Scientist: What is the target, and where does the binder sit?

Colleague: It is 5-hydroxyisourate hydrolase. The site spans a greasy helical stretch near its N-terminus and several neighbouring loops.

Scientist: The target sequence is MLFKMFGSQMISLLLLIPLTTWSASVPMVSISSHVLDTTIGKPAEGVMIVSHLLEGKIWKEIGTTFTGKDGRVKSVSPQFLLRNGTYKLFFDVESYFNKTGVESFYPYVEVVFKVNEPVHYHIPLTVTPYSYSTYRGS
The starting binder, a three-helix minibinder, is SKEAQDKFADAAQQFLDLAKKAVDEGGLSESEIKEMIRNFKKVMYYAKKYPNDRMIRSMFAQFQQKAAGFKAEYLKKMAEAANQ

Co-folded model of the target and the binder:
């Protein structure tokens, strides 16, 4: 009874949401990442990435993801609607290295960047226990 | 404008958060349903008022994609509940 009542109103609300090709003609903002372990020249699997959006002076967590076998995450915040702003990716590189008994100089790595256009942003990280680099990829 | 983009994004995100809650919990309260409708109306208002704003268009596409995903998941859960 109660589920049917809410279900009917939910169906009515969901009918307001058009399935359309409109999104296919407009670039969508997206943020992807790729972690490469340059110590061994391989993708870094299972790296936790926590994404944040700056709201005022506070970092709002907008997603938590883990790199796949290819070291990649297609979307760092699949449940969050991306807007213009300043974002931060937190990479738990220490936990990654600990899995194989490797001590990391870094407890984590953070990368801060701006989103100001409705385009794809690729934020790769190359990492060793004692160095990292990042750049805007494609 | 930045203000319009932020108002759109806030309304769209609040709608999506309630859509996720409805999926996870099997429904919403009456006040939450009213809030979801208000936010949908705001999303449509800003989408129509600023048809050439590239970020609003992008956010609307994101909104449609995510809302469609929650719709599909909700309908799947309804079918599973009917099959108990």

Colleague: All structures and effects of sequence changes here are inferred from computer predictions, with nothing measured.

Scientist: What does Q62R do? Gln62, in the binder's third helix, touches the target's Met28, Leu81 and Leu82, hydrogen bonding to the Leu82 backbone.

Colleague: Predicted affinity is about the same, so the start remains the running best. Arginine loses Leu82, but its long stem still reaches Met28 and Leu81, which may suffice.

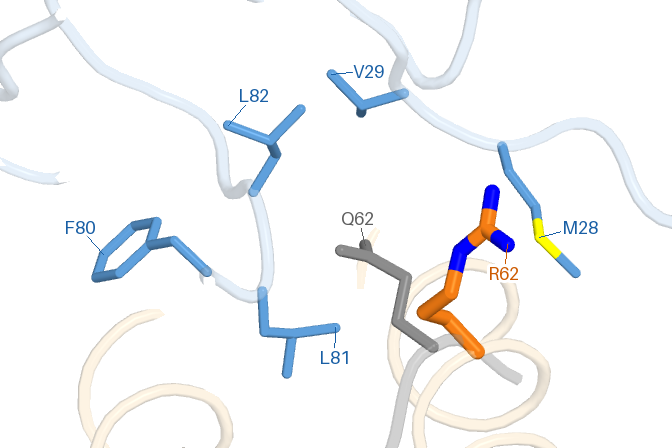
Q62R near the target's Met28, Leu81 and Leu82, with the old side chain gray, the new one orange and target residues blue. These views use one predicted model apiece and draw its polar contacts as dashes; a bond that most other predictions lack is treated as absent in the text.

Scientist: And F60Y? The binder's Phe60 has no steady target contact.

Colleague: It is predicted to be harmless, and isn't kept. Tyrosine meets the target's Pro18 and Trp22 without evident benefit.

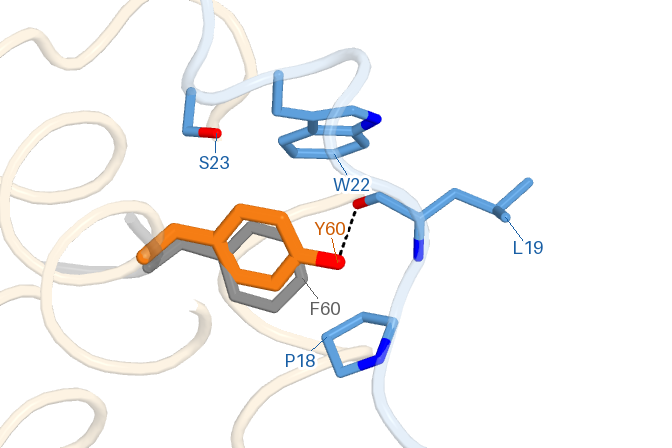
F60Y with the target's Pro18 and Trp22.

Scientist: What about F15A, F40V and M55R together? The binder's Phe15 and Phe40 touch the target's Ile17, Phe40 also its Leu16, and Met55 lies against its Val29, Arg83, Asn84, Glu117 and Pro118.

Colleague: Computed binding drops sharply, and no reliable placement emerges. Shrinking the aromatics may hollow out the packing, and arginine may be repelled by the target's Arg83, but these effects can't be separated.

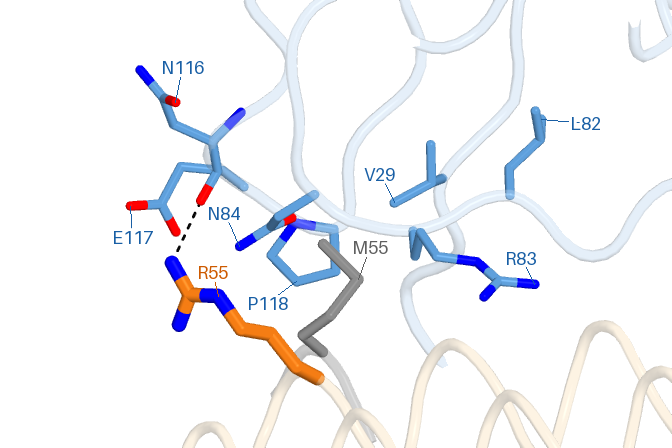
M55R among the target's Val29, Arg83, Asn84 and Glu117.

Scientist: Suppose we combine M59L, K71Q and L75I. In the third helix, Met59 touches the target's Leu81 and Arg83, Lys71 its Leu14, and Leu75 nothing consistently.

Colleague: Predicted binding holds level, and the start stays. The binder shifts, with Leu59 retaining only Leu81, Gln71 grazing the target's Leu15 and Ile75 making no lasting contact. Gains and losses elsewhere may cancel.

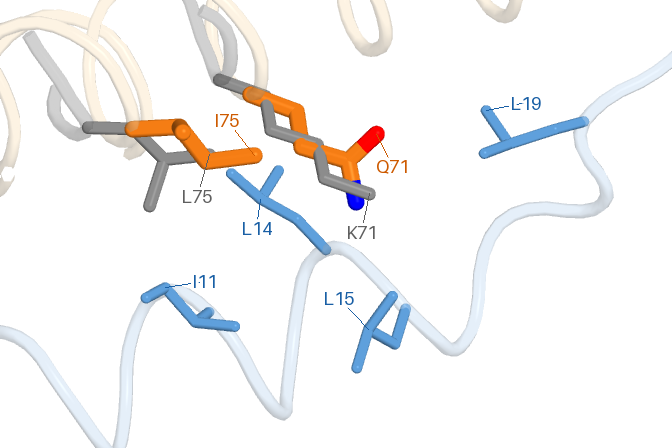
K71Q and L75I beside the target's Ile11, Leu14 and Leu15.

Scientist: What of M55F alone, replacing that methionine between the target's Val29, Arg83 and Pro118?

Colleague: Predicted affinity is much higher, making this the running best. Phenylalanine keeps methionine's neighbours and adds the target's Val115 and Asn116. A broad, rigid, nonpolar ring probably fills this niche between loops better than a flexible chain.

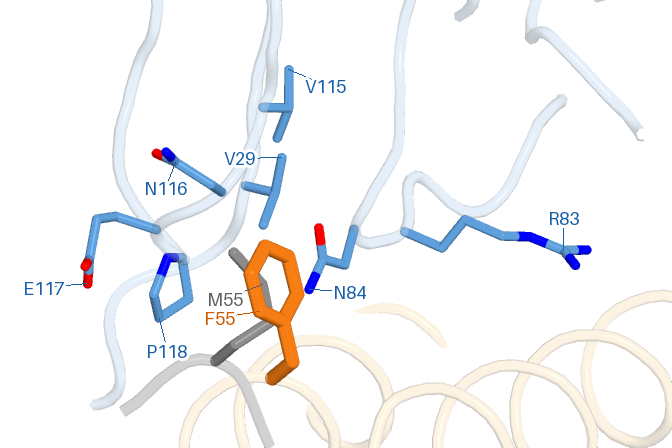
M55F among the target's Val29, Arg83, Val115, Asn116 and Pro118.

Scientist: How about A9M, K20R and F60A? In the first helix, Ala9 rests against the target's Arg83 and Lys20 brushes its Gln79. Phe60 still lacks a steady partner.

Colleague: The variant is predicted to be very harmful, with no dependable binding arrangement. Methionine might crowd Arg83, or losing the Phe60 ring might loosen the binder's fold. Neither is tested alone.

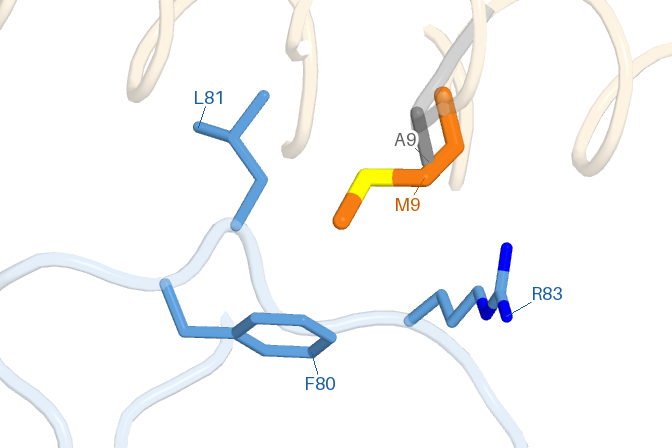
A9M near the target's Phe80, Leu81 and Arg83.

Scientist: And E30S with F55Y? The binder's Glu30 has no regular target contact, while Phe55 occupies the niche by the target's Val29.

Colleague: Predicted binding is far weaker. Ser30 stays clear. Tyr55 hydrogen bonds to the target backbone at Asn116 and Glu117, but loses Val29, Arg83 and Val115. Satisfying the hydroxyl may pull the ring from its seat.

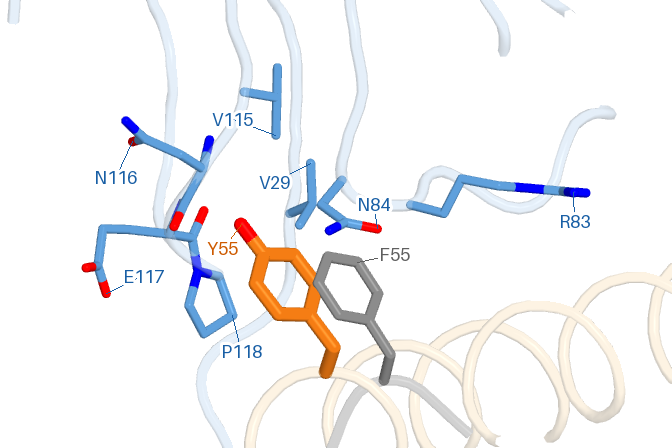
F55Y with the target's Val29, Arg83, Asn116 and Glu117.

Scientist: What if F55Y, in that same niche, comes with L28F? Leu28 sits in a binder loop without stable target contact.

Colleague: Computed binding again goes down steeply. Phe28 reaches the target's Met10, while Tyr55 makes the same trade of packing for hydrogen bonds. The repetition points to tyrosine, though it never appears alone.

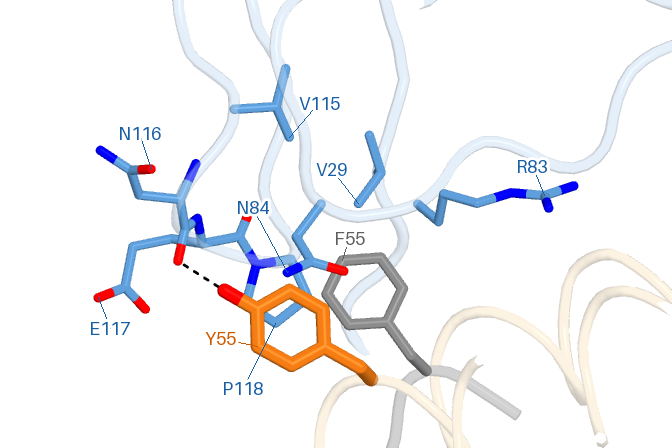
F55Y beside the target's Val29, Val115, Asn116 and Glu117.

Scientist: Consider Q64R and Q65N. These third-helix glutamines just skim the target's Ile17 and Met28, respectively.

Colleague: Predicted affinity hardly moves, so neither is kept. Arg64 brushes the target's Thr20 and Thr21, and Asn65 its Met28. Such glancing contacts probably contribute little.

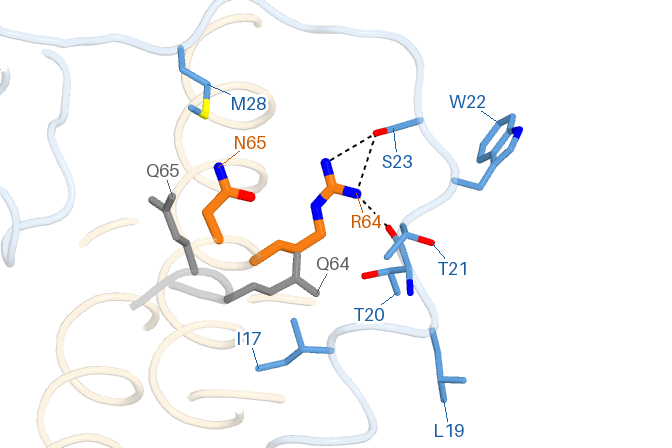
Q64R and Q65N near the target's Ile17, Thr20, Thr21 and Met28.

Scientist: What happens with F55L and A67E? Phe55 fills its niche, and the binder's Ala67 currently has no steady contact.

Colleague: Predicted binding weakens greatly. The binder shifts, Leu55 retains only the target's Asn84, and Glu67 grazes its Leu15, Ile17 and Leu19. Leucine may be too small, and a charge probably suits those greasy neighbours poorly.

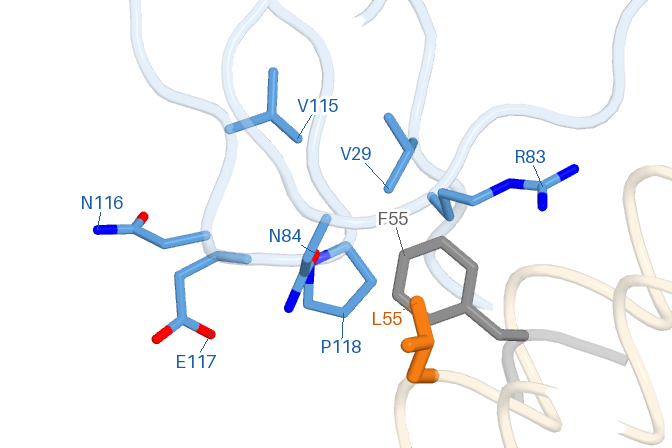
F55L with the target's Val29, Arg83, Asn84 and Pro118.

Scientist: And R54K? The binder's Arg54 forms a salt bridge with the target's Glu117 and leans on its Pro118.

Colleague: Computed binding is essentially unchanged, and arginine stays. Lysine preserves both interactions, so either positive side chain seems adequate.

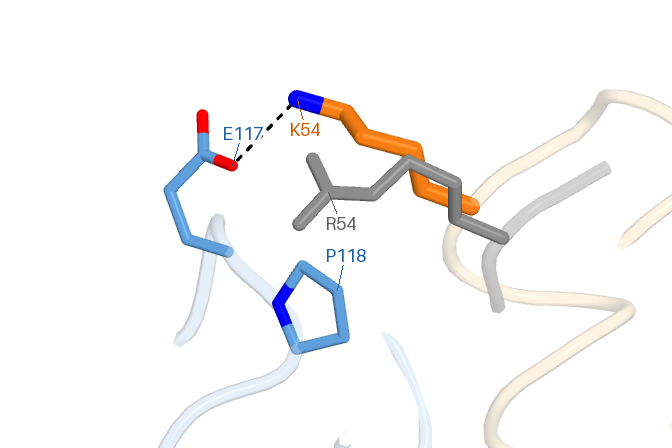
R54K beside the target's Glu117 and Pro118.

Scientist: What about E73K, at a third-helix position with no steady target contact?

Colleague: The charge reversal is predicted to be harmless, and isn't adopted. Lysine finds no partner either, which likely explains that.

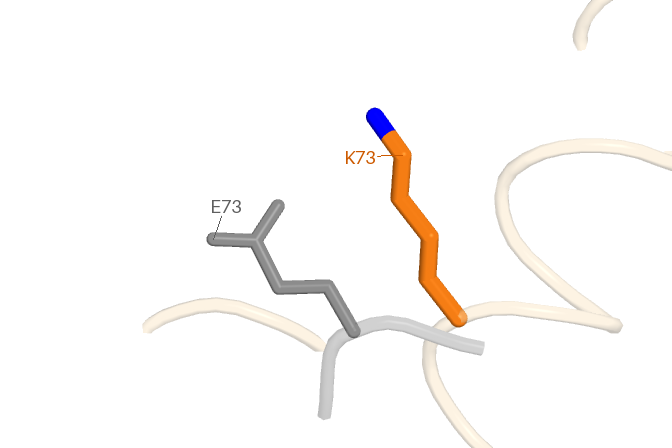
E73K, with no target residue close enough to draw.

Scientist: How does I33L fare? Ile33, in the second helix, lightly touches the target's Met5 and Phe6.

Colleague: Predicted affinity stays similar, leaving the M55F variant as the running best. Leucine settles against the target's Met10, apparently exchanging one greasy contact for another.

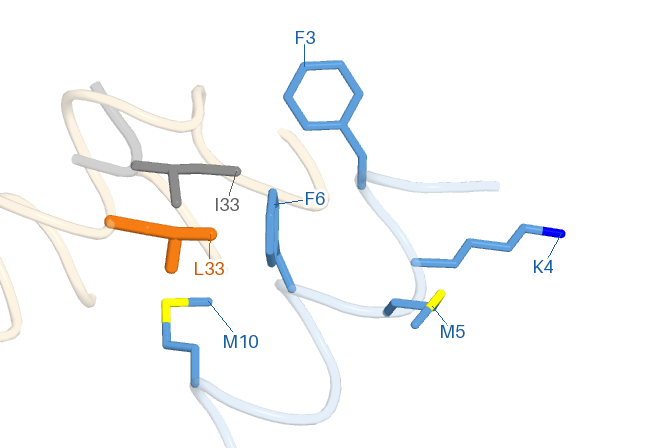
I33L near the target's Met5, Phe6 and Met10.

Scientist: Take M59L, Q65N and K66L. Met59 touches the target's Leu81 and Arg83, Gln65 skims its Met28, and Lys66 hydrogen bonds to its Pro78 backbone.

Colleague: Computed binding goes up, and all three enter the running best. Leu59 keeps methionine's partners, Asn65 sits closer to Met28, and Leu66 trades the hydrogen bond for packing against the target's Gln79. The binder's Asp6 also gains a salt bridge to Arg83. A snugger fit along that loop may be responsible, but no substitution is isolated.

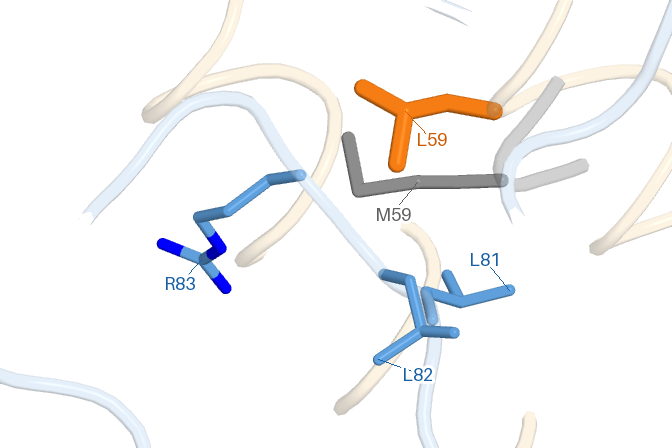
M59L beside the target's Leu81, Leu82 and Arg83.

Scientist: What about Q64P and N65Q? Gln64 now brushes the target's Leu19 and Thr20, and Asn65 lies against its Met28.

Colleague: Predicted affinity is far lower. The binder shifts, Pro64 meets the target's Pro18, and Gln65 only grazes Met28. Proline lacks the backbone NH a helix needs and is the likelier cause, since earlier running bests tolerate glutamine at 65.

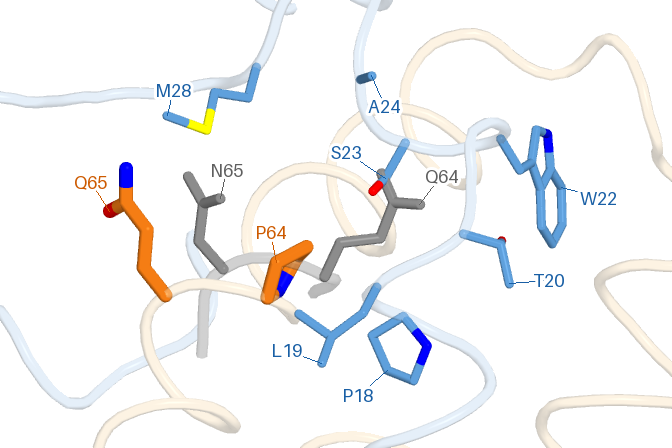
Q64P and N65Q near the target's Pro18, Thr20 and Met28.

Scientist: And Q5E with R54K? The first helix's Gln5 is in faint contact with the target's Asn84, while Arg54 pairs with its Glu117 and touches Pro118.

Colleague: Predicted binding is stronger, and both join the running best. Glu5 and Lys54 keep the old contacts, which leaves the gain unexplained. R54K is neutral on an earlier background, hinting at Q5E or the combination.

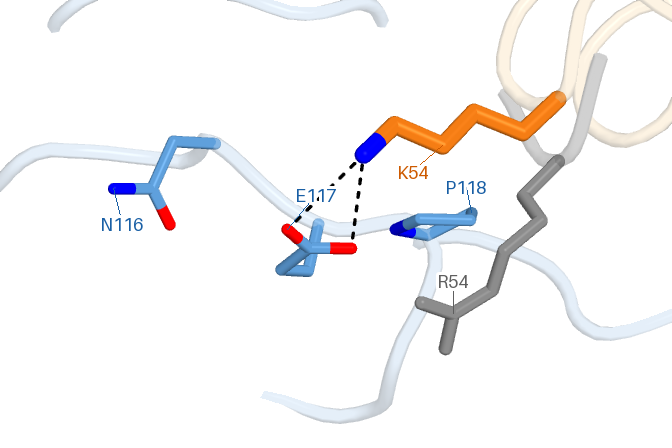
R54K with the target's Asn116, Glu117 and Pro118.

Scientist: What does Q62L do? Gln62 still touches the target's Met28, Leu81 and Leu82, with its hydrogen bond to the Leu82 backbone.

Colleague: It is predicted to be strongly harmful. Leucine keeps Met28 and Leu81 but loses Leu82, and the binder shifts. Arginine also loses that bond, harmlessly, in the starting design, so the bond alone is an incomplete explanation. The position may need an unbranched side chain with a polar tip.

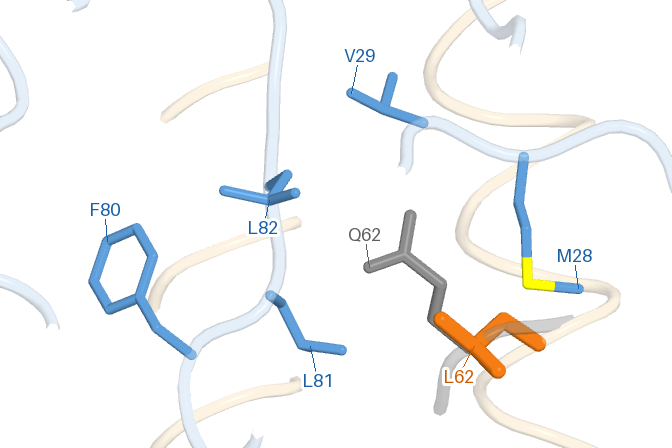
Q62L among the target's Met28, Leu81 and Leu82.

Scientist: And F55E with K71L? Phe55 sits between the target's Val29, Arg83 and Pro118, and Lys71 now touches its Leu15.

Colleague: Computed binding falls a long way. Leu71 adds the target's Ile11 and Leu14. Glu55 retains only Arg83 and Asn84, hydrogen bonding to the latter's backbone. Losing the ring probably dominates, though the substitutions come together.

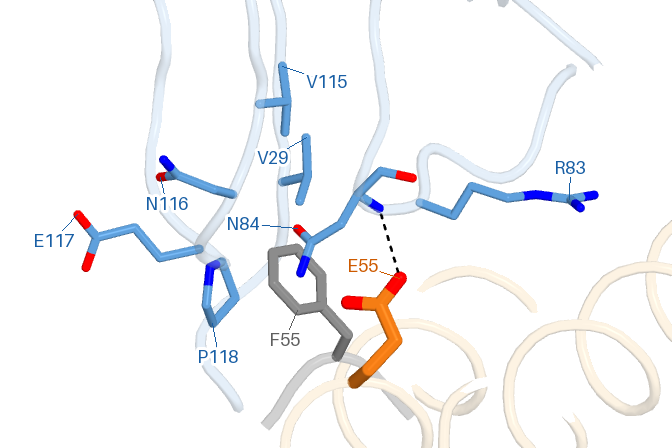
F55E with the target's Val29, Arg83, Asn84 and Pro118.

Scientist: Which design is best overall?

Colleague: The one carrying Q5E, R54K, M55F, M59L, Q65N and K66L, with predicted binding far stronger than the start's. Its sequence is SKEAEDKFADAAQQFLDLAKKAVDEGGLSESEIKEMIRNFKKVMYYAKKYPNDKFIRSLFAQFQNLAAGFKAEYLKKMAEAANQ

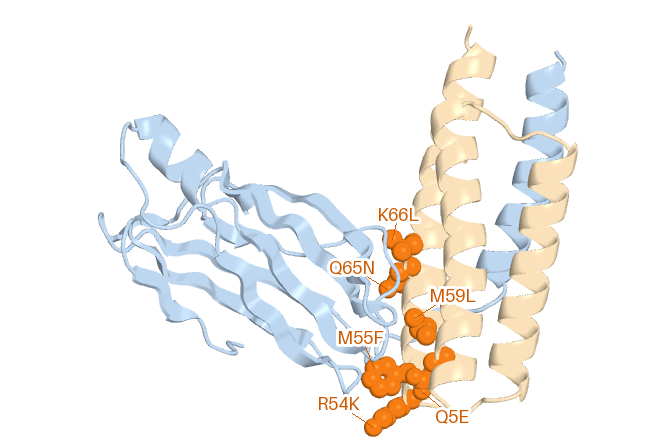
The final complex, with the target pale blue, the binder pale orange and side chains that differ from the start as orange spheres.

Scientist: So what does this target want from a binder?

Colleague: The predictions most clearly favor phenylalanine at binder position 55, between the target's Val29, Arg83 and Pro118. They favor glutamine at 62, beside the target's Leu82 backbone, and accept lysine or arginine at 54, facing its Glu117. The binder's Leu59, Asn65 and Leu66 help as a group.

In the final model, the binder's Asp6 and Asp10 pair with the target's Arg83, while Phe15, Met36, Phe40 and Tyr74 cover the greasy stretch from its Met10 to Ile17, though none is tested alone.

The predictions argue against leucine at 62 and, from combined substitutions, against polar or smaller replacements for Phe55, proline at 64, and stripping out the binder's phenylalanines. Around position 55, they favor close nonpolar packing over extra hydrogen bonds.